# A nanobody against a PqqD family chaperone

The surface this nanobody covers on its target, a PqqD family peptide modification chaperone from Desulfovibrionaceae, combines an exposed strand edge with neighbouring helices. The strand offers backbone hydrogen bonds, while the helices present both hydrophobic and charged side chains.

Target sequence: MSWFKKRAPHPVIPRAQALNMVPVRSTEVRAETTAEGVVRLSYPLAVKPWFGRLADRVGLWDGRPMIKRLELDEMGGFVWERIDGERSVRRIAEEFAAHYGLQAREAELGVTAFIKDIGQRGLLGLREPV

Starting nanobody: QVQLVESGGGLVQAGGSLRLSCAASGSISSNNEMGWYRQAPGKQRELVATITSGGSTNYADSVKGRFTISRDNAKNTVYLQMNSLKPEDTAVYYCRHVQKGSIISIAYWGQGTQVTVSS

Modelled complex:
Amino acid sequence: MSWFKKRAPHPVIPRAQALNMVPVRSTEVRAETTAEGVVRLSYPLAVKPWFGRLADRVGLWDGRPMIKRLELDEMGGFVWERIDGERSVRRIAEEFAAHYGLQAREAELGVTAFIKDIGQRGLLGLREPV
Amino acid sequence: QVQLVESGGGLVQAGGSLRLSCAASGSISSNNEMGWYRQAPGKQRELVATITSGGSTNYADSVKGRFTISRDNAKNTVYLQMNSLKPEDTAVYYCRHVQKGSIISIAYWGQGTQVTVSS
């Protein structure tokens, strides 16, 4: 009996199917553009217990939820702006390639890697196309 | 998720020294840049110093010769040794961590640590 085994809800999605998914921004993310045109995302993050205890000892954290900020480079900002709950990953990658003059394969790899990264951080989710 | 914890700030008299530390944890790429920025009340955040994972450094003119940035890659920690501190160094100091993707990069910020230089 394996009581700790976590199963994936479904098999690994083929790449073509993953490109058809539609990214949707988390409602907890605030986005703003800085004076230099940089997209800044702000979101709440629960601090892991050991991390919070370390920060407490050095006087950096008083136990309240931390607001985390990250900034996207120009290309990341371009992609983020197209995460609208309507465009598929493929559509975003095509627009990215066309705008920056990239080969389609490189744009797909860059955009999918970016979306995986920020999705794993809880800043967006993926839904199936309608 | 990258978490950044700054430490080492405080109150110090002009001419004194402080050492800031910033530990990064979570999903850390091997190709990254870490650094320190600062923001005084009513002013924009400004660069203080950066260091790449390969050890290349960059400093603001206002701190050259007084501040030294270093890093411990095994601990994912960056340090800022601040010597000959002046009242104009008073600010909140923020750690910044830039993770490099193949095409797209993401920068993360710490919560900041206060440095106050009196007199």

Numbering is sequential along each chain and follows no antibody scheme. All structures and effects on binding are computed, not measured.

The binder's third complementarity-determining region (CDR3) supplies much of the starting interface. Its I103, I104 and I106 rest on hydrophobic target residues, and its A107 pairs backbone to backbone with target E71. From the framework, binder Q1 meets target Y43, L45 and R121. Each candidate applies one or more swaps to the running best, initially this starting binder.

## 1. I104H and S105H

Binder I104 lies against target M75, G76, F96 and F114, and binder S105 has a backbone hydrogen bond with target D73. If I104H and S105H are introduced, binding is predicted to weaken greatly.

No reliable bound arrangement emerges, so contacts cannot explain the loss, and neither swap can be singled out.

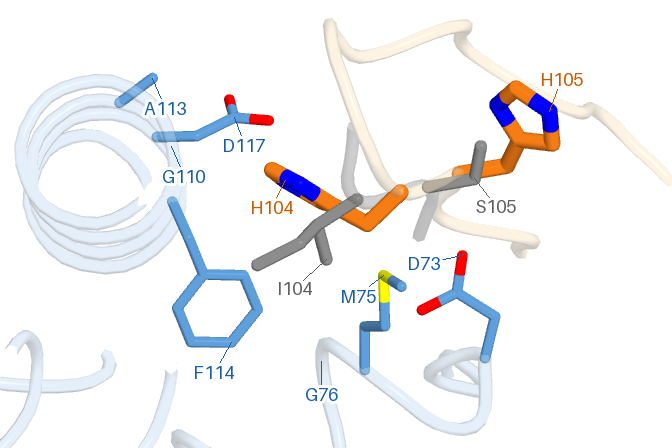
I104H and S105H near target D73, M75, F114 and D117, with old side chains gray, new ones orange and target residues blue. These views use one predicted model apiece and draw its polar contacts as dashes; the text counts only contacts that most of the models share.

## 2. I103Y and Y108E

Binder I103 touches target M75, F96 and E106, while binder Y108 rests on target L70 and hydrogen-bonds to R121. Consider I103Y with Y108E: relative to the running best, predicted affinity is raised sharply, and both swaps are carried forward.

Y103 keeps the old contacts, reaches target L102 and hydrogen-bonds to E106. E108 forms salt bridges with target K68 and R121, and binder Q99 gains a hydrogen bond to target D117. Either swap could contribute: tyrosine suits a hydrophobic patch with an acidic rim, and glutamate complements its basic neighbours.

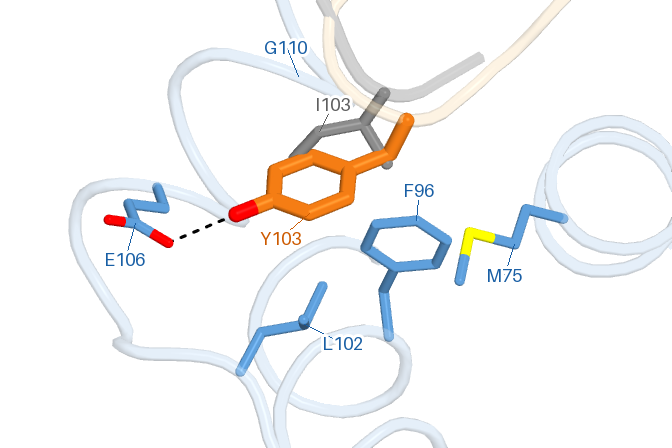
I103Y among target M75, F96, L102 and E106.

## 3. Y103A and S105H

Y103A removes the ring spanning target M75, F96, L102 and E106, and S105H replaces a serine whose backbone pairs with target D73. The candidate's computed classification is strongly affinity-reducing.

A103 only grazes target D73 and M75, whereas H105 preserves the backbone bonds. Loss of the ring's packing is the likelier cause, although the swaps are not tested separately.

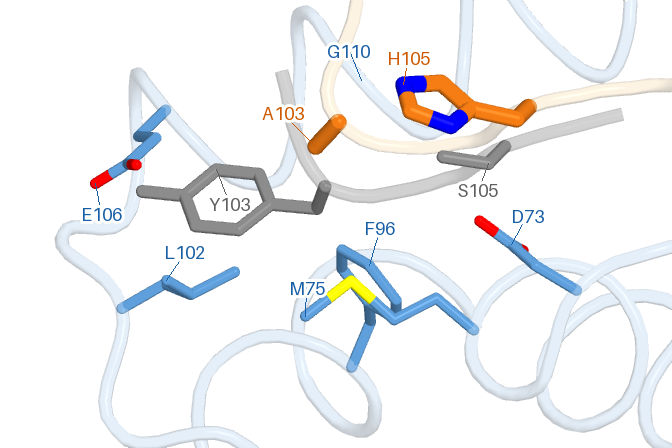
Y103A and S105H with target D73, M75, F96 and E106.

## 4. I104L and A107Y

Binder I104 contacts target M75, G76, F96 and F114, and binder A107 meets target E71 through its backbone. The expectation is that I104L with A107Y weakens binding considerably.

L104 exchanges target G76 for V79 and V111, and Y107 leans on target E71 and D73. Meanwhile, binder S105 loses its backbone bonds to target D73, suggesting that the new packing comes at the expense of main-chain pairing.

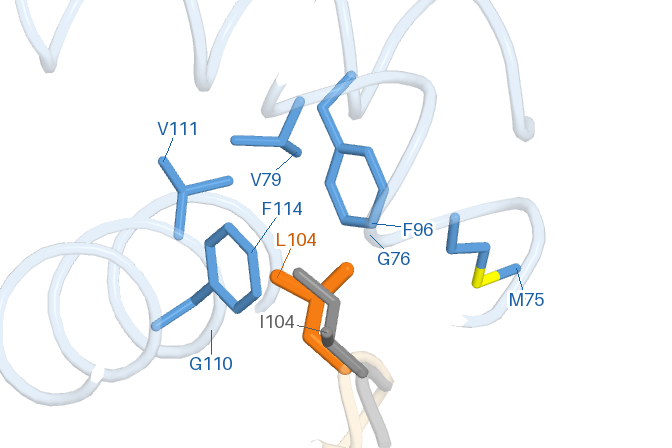
I104L among target M75, V79, F96, V111 and F114.

## 5. I104L

Here I104L comes alone, shifting the branch point of the side chain beside target M75, G76, F96 and F114. If it is introduced, the predicted verdict for binding is severe impairment.

The binder's placement becomes uncertain. Leucine matches isoleucine in size and is similarly hydrophobic, so shape probably matters here, and this swap could account for the preceding result too.

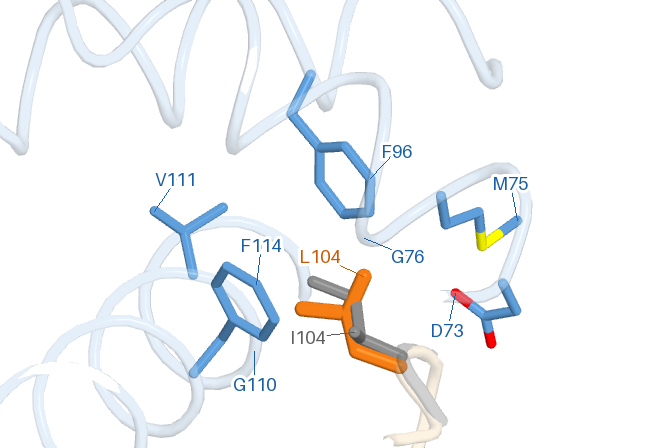
I104L beside target M75, G76, F96 and F114.

## 6. S105F and I106V

Binder S105 pairs with target D73, and binder I106 nestles against target L70, L72 and F114. Introducing S105F and I106V is expected to lower binding substantially.

The modelled complex is too uncertain to read. Valine may underfill the hydrophobic site, or phenylalanine may sit poorly beside the target's aspartate.

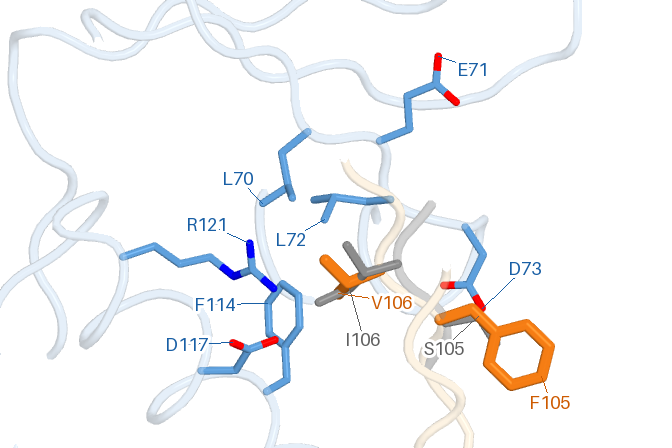
S105F and I106V with target L70, L72, D73 and F114.

## 7. I104H

This swap puts a polar ring in place of the isoleucine touching target M75, G76, F96 and F114. If I104H is introduced alone, binding is predicted to improve, and the candidate becomes the running best.

H104 lies against target A113 and F114 and hydrogen-bonds to D117, a polar partnership that plausibly explains the gain. Binder S105 adds a hydrogen bond to target D73, and binder I106 trades target F114 for I118. The same swap fared badly in candidate 1, where it came with H105 and without Y103 or E108, so context appears to matter.

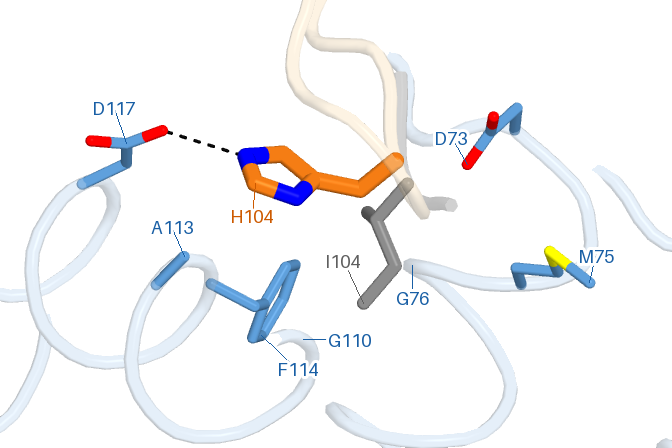
I104H near target A113, F114 and D117.

## 8. S105A and E108P

Binder S105 bonds to target D73 through backbone and side chain, while binder E108 bridges target K68 and R121. Consider S105A with E108P: modelled affinity falls far below that of the running best.

No dependable structure results. Losing the hydroxyl and the negative charge may both be costly, and proline, which lacks a backbone NH, may also distort the binder's strand.

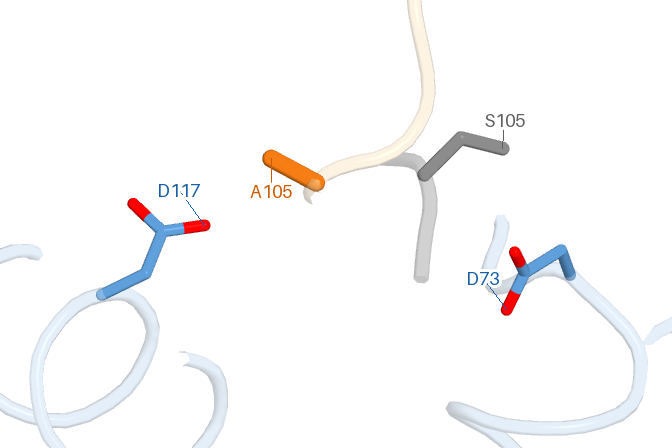
S105A with target D73 and D117.

## 9. Y103V and E108Y

Y103V shrinks the residue covering target M75, F96, L102, E106 and G110. E108Y restores the original tyrosine in place of the glutamate paired with target K68 and R121. This candidate is classed, by prediction, as heavily affinity-reducing.

Its binding geometry is unresolved, but the result fits candidate 2: the ring at 103, the charge at 108, or both seem important.

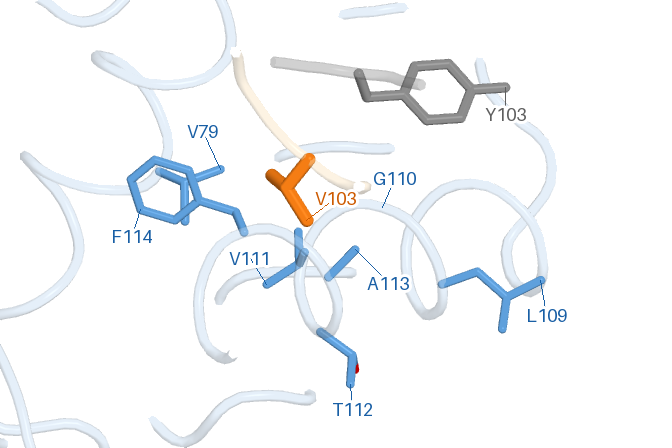
Y103V laid onto the earlier design's pose, near target L109, G110, A113 and F114.

## 10. H104Y and I106Y

Binder H104 contacts target A113, F114 and D117, and binder I106 sits among target L70, L72 and I118. The forecast is that H104Y with I106Y weakens binding markedly.

Y104 retains histidine's partners, while Y106 leaves target I118 and hydrogen-bonds to R121. Binder Q1 loses its hydrogen bonds to target Y43 and R121, although binder R96 gains a salt bridge with target E71. The larger rings may unsettle the framework's seating, but the contacts do not clearly explain so large a loss.

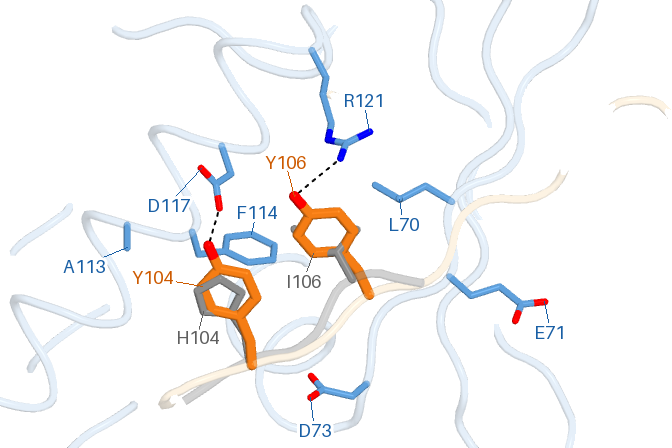
H104Y and I106Y with target L70, F114, D117 and R121.

## 11. Q99N and A107L

Binder Q99 hydrogen-bonds to target D117 and R121, and binder A107 pairs with the backbone of target E71. If Q99N and A107L are introduced, the computed verdict for binding is impairment.

N99 merely brushes target R121, probably because asparagine is one methylene shorter. L107 keeps the backbone bond and adds packing against target E71, but binder I106 loses target L72 and binder Q1 loses target L45. Either swap may be responsible.

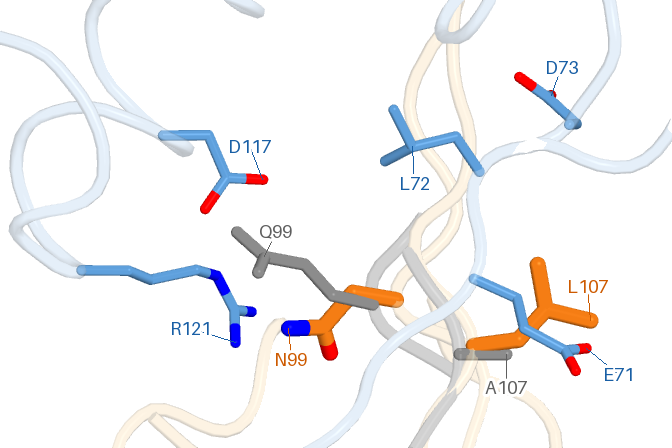
Q99N and A107L with target E71, D117 and R121.

## 12. S102Y and S105H

Binder S102 has no lasting contact with the target, while binder S105 hydrogen-bonds to target D73. Introducing S102Y and S105H is predicted to raise binding, and both join the running best.

Y102 hydrogen-bonds to target E106 and rests on L109. H105 keeps the backbone bonds to target D73, with packing in place of serine's side-chain bond. Tyrosine's added reach along the helix is a plausible source of the gain, though its share is not isolated.

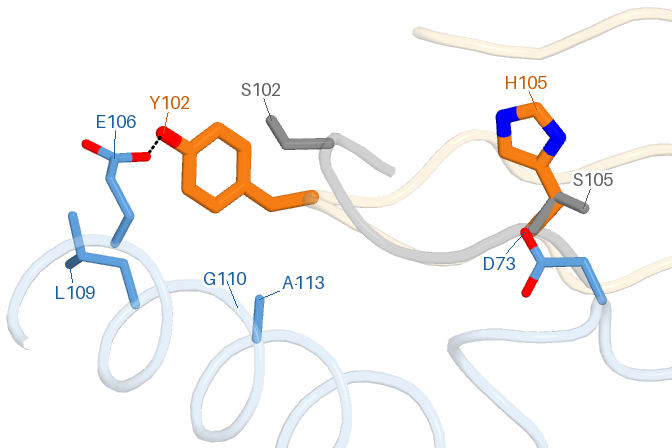
S102Y and S105H with target D73, E106 and L109.

## 13. Y102W and I106V

Binder Y102 engages target E106 and L109, and binder I106 touches target L70, L72 and I118. If Y102W and I106V are introduced, binding is expected to weaken steeply.

There is no trustworthy pose to inspect. Tryptophan lacks the hydroxyl suited to target E106, and valine, as in candidate 6, may leave a hydrophobic gap.

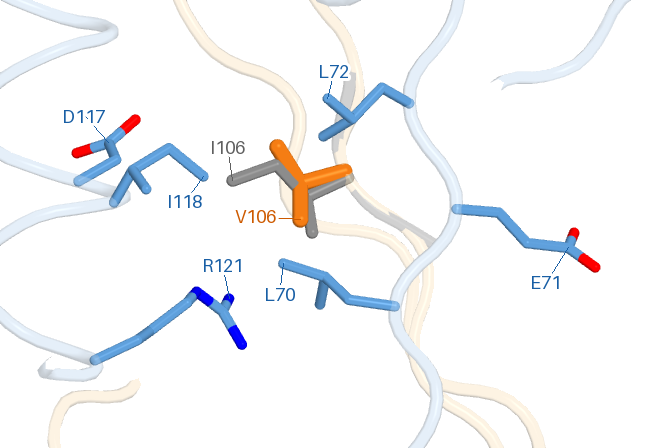
I106V among target L70, L72 and I118.

## 14. Q99N and I106N

Binder Q99 reaches target D117 and R121, while binder I106 covers target L70, L72 and I118. Consider Q99N with I106N: against the running best, predicted affinity is greatly lowered.

The new contacts cannot be assigned with confidence. A shorter amide at 99 may miss its partners, and an amide at 106 would probably give up water for little return among hydrocarbon side chains.

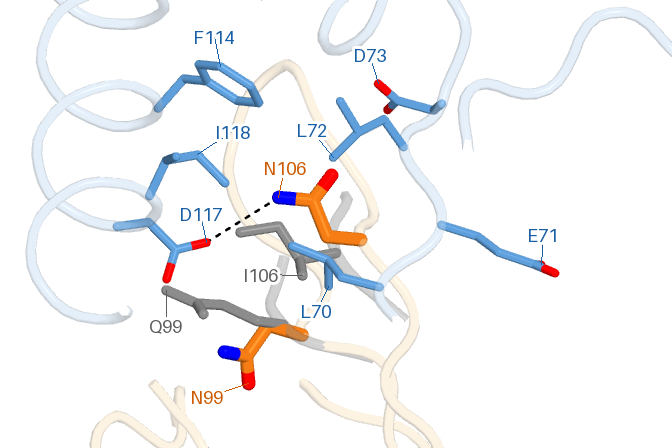
Q99N and I106N with target L70, L72, D117 and I118.

## 15. Y102E and I106R

Y102E replaces the tyrosine at target E106 and L109, and I106R replaces the isoleucine at target L70, L72 and I118. The predicted classification is severely affinity-reducing.

The binder finds no well-defined position. Charge offers a possible reason: E102 could repel target E106, and R106 would bring a cation to a hydrophobic site near target R121.

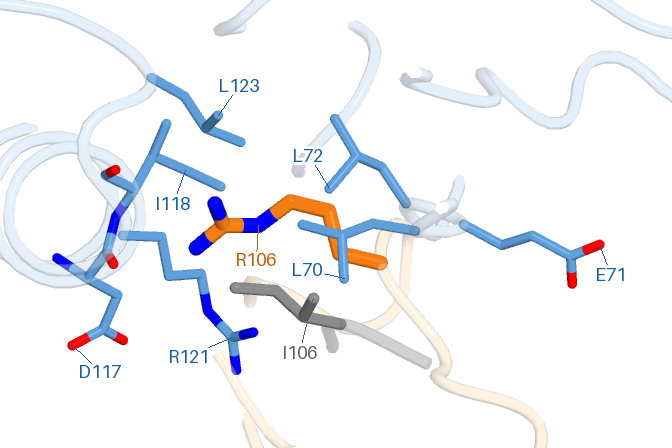
I106R laid onto the earlier design's pose, near target L70, L72, I118 and R121.

## 16. Y103N and H104S

Binder Y103 covers the patch around target M75 and F96 and bonds to E106, while binder H104 meets target A113, F114 and D117. The prediction is that Y103N with H104S weakens binding by a wide margin.

The binder shifts. N103 retains only target F96, S104 makes glancing contacts, and binder H105 loses its backbone-to-backbone bond with target D73. Together, the rings probably help hold the loop in register.

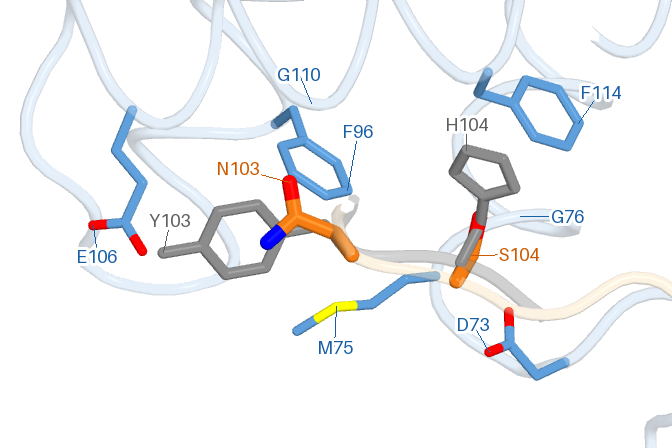
Y103N and H104S with target D73, M75, F96 and F114.

## What the target wants

The best design overall is candidate 12, carrying S102Y, I103Y, I104H, S105H and Y108E. Its interface is modelled with confidence, and its predicted binding is far better than that of the starting nanobody.

Final sequence: QVQLVESGGGLVQAGGSLRLSCAASGSISSNNEMGWYRQAPGKQRELVATITSGGSTNYADSVKGRFTISRDNAKNTVYLQMNSLKPEDTAVYYCRHVQKGYYHHIAEWGQGTQVTVSS

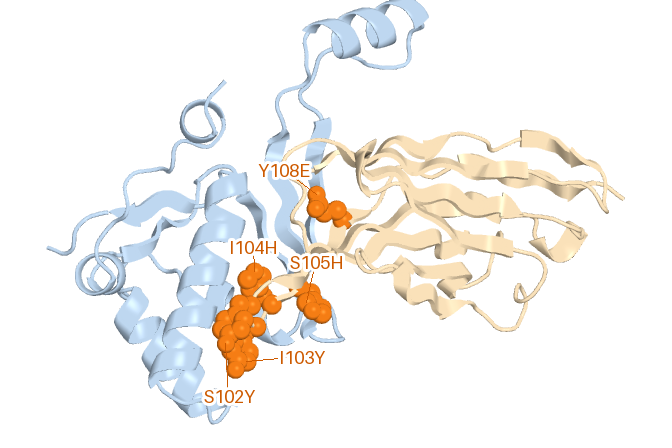
The whole final complex, with the target pale blue, the binder pale orange and side chains that differ from the start as orange spheres.

The predictions favor a CDR3 whose backbone at 105 and 107 pairs with target D73 and E71, with serine or histidine at 105 and a small alanine at 107. For hydrophobic packing, they favor tyrosine at 103, over target M75 and F96, and isoleucine at 106, among target L70, L72 and I118.

Around that core, the preferred side chains reach the target's charges: tyrosine at 102 for E106, histidine at 104 for D117, glutamine at 99 for D117 and R121, and glutamate at 108 for K68 and R121. Binder Q1 adds a framework contact at target Y43.

The predictions disfavor leucine at 104, even as a lone swap. They also disfavor candidates that shorten 99 or 103, enlarge 107, or replace binder Y102, I106 or E108, although those lessons rest on paired swaps. Since the final histidines at 104 and 105 fare badly in the starting binder, each preference is best read in the context of the surrounding loop.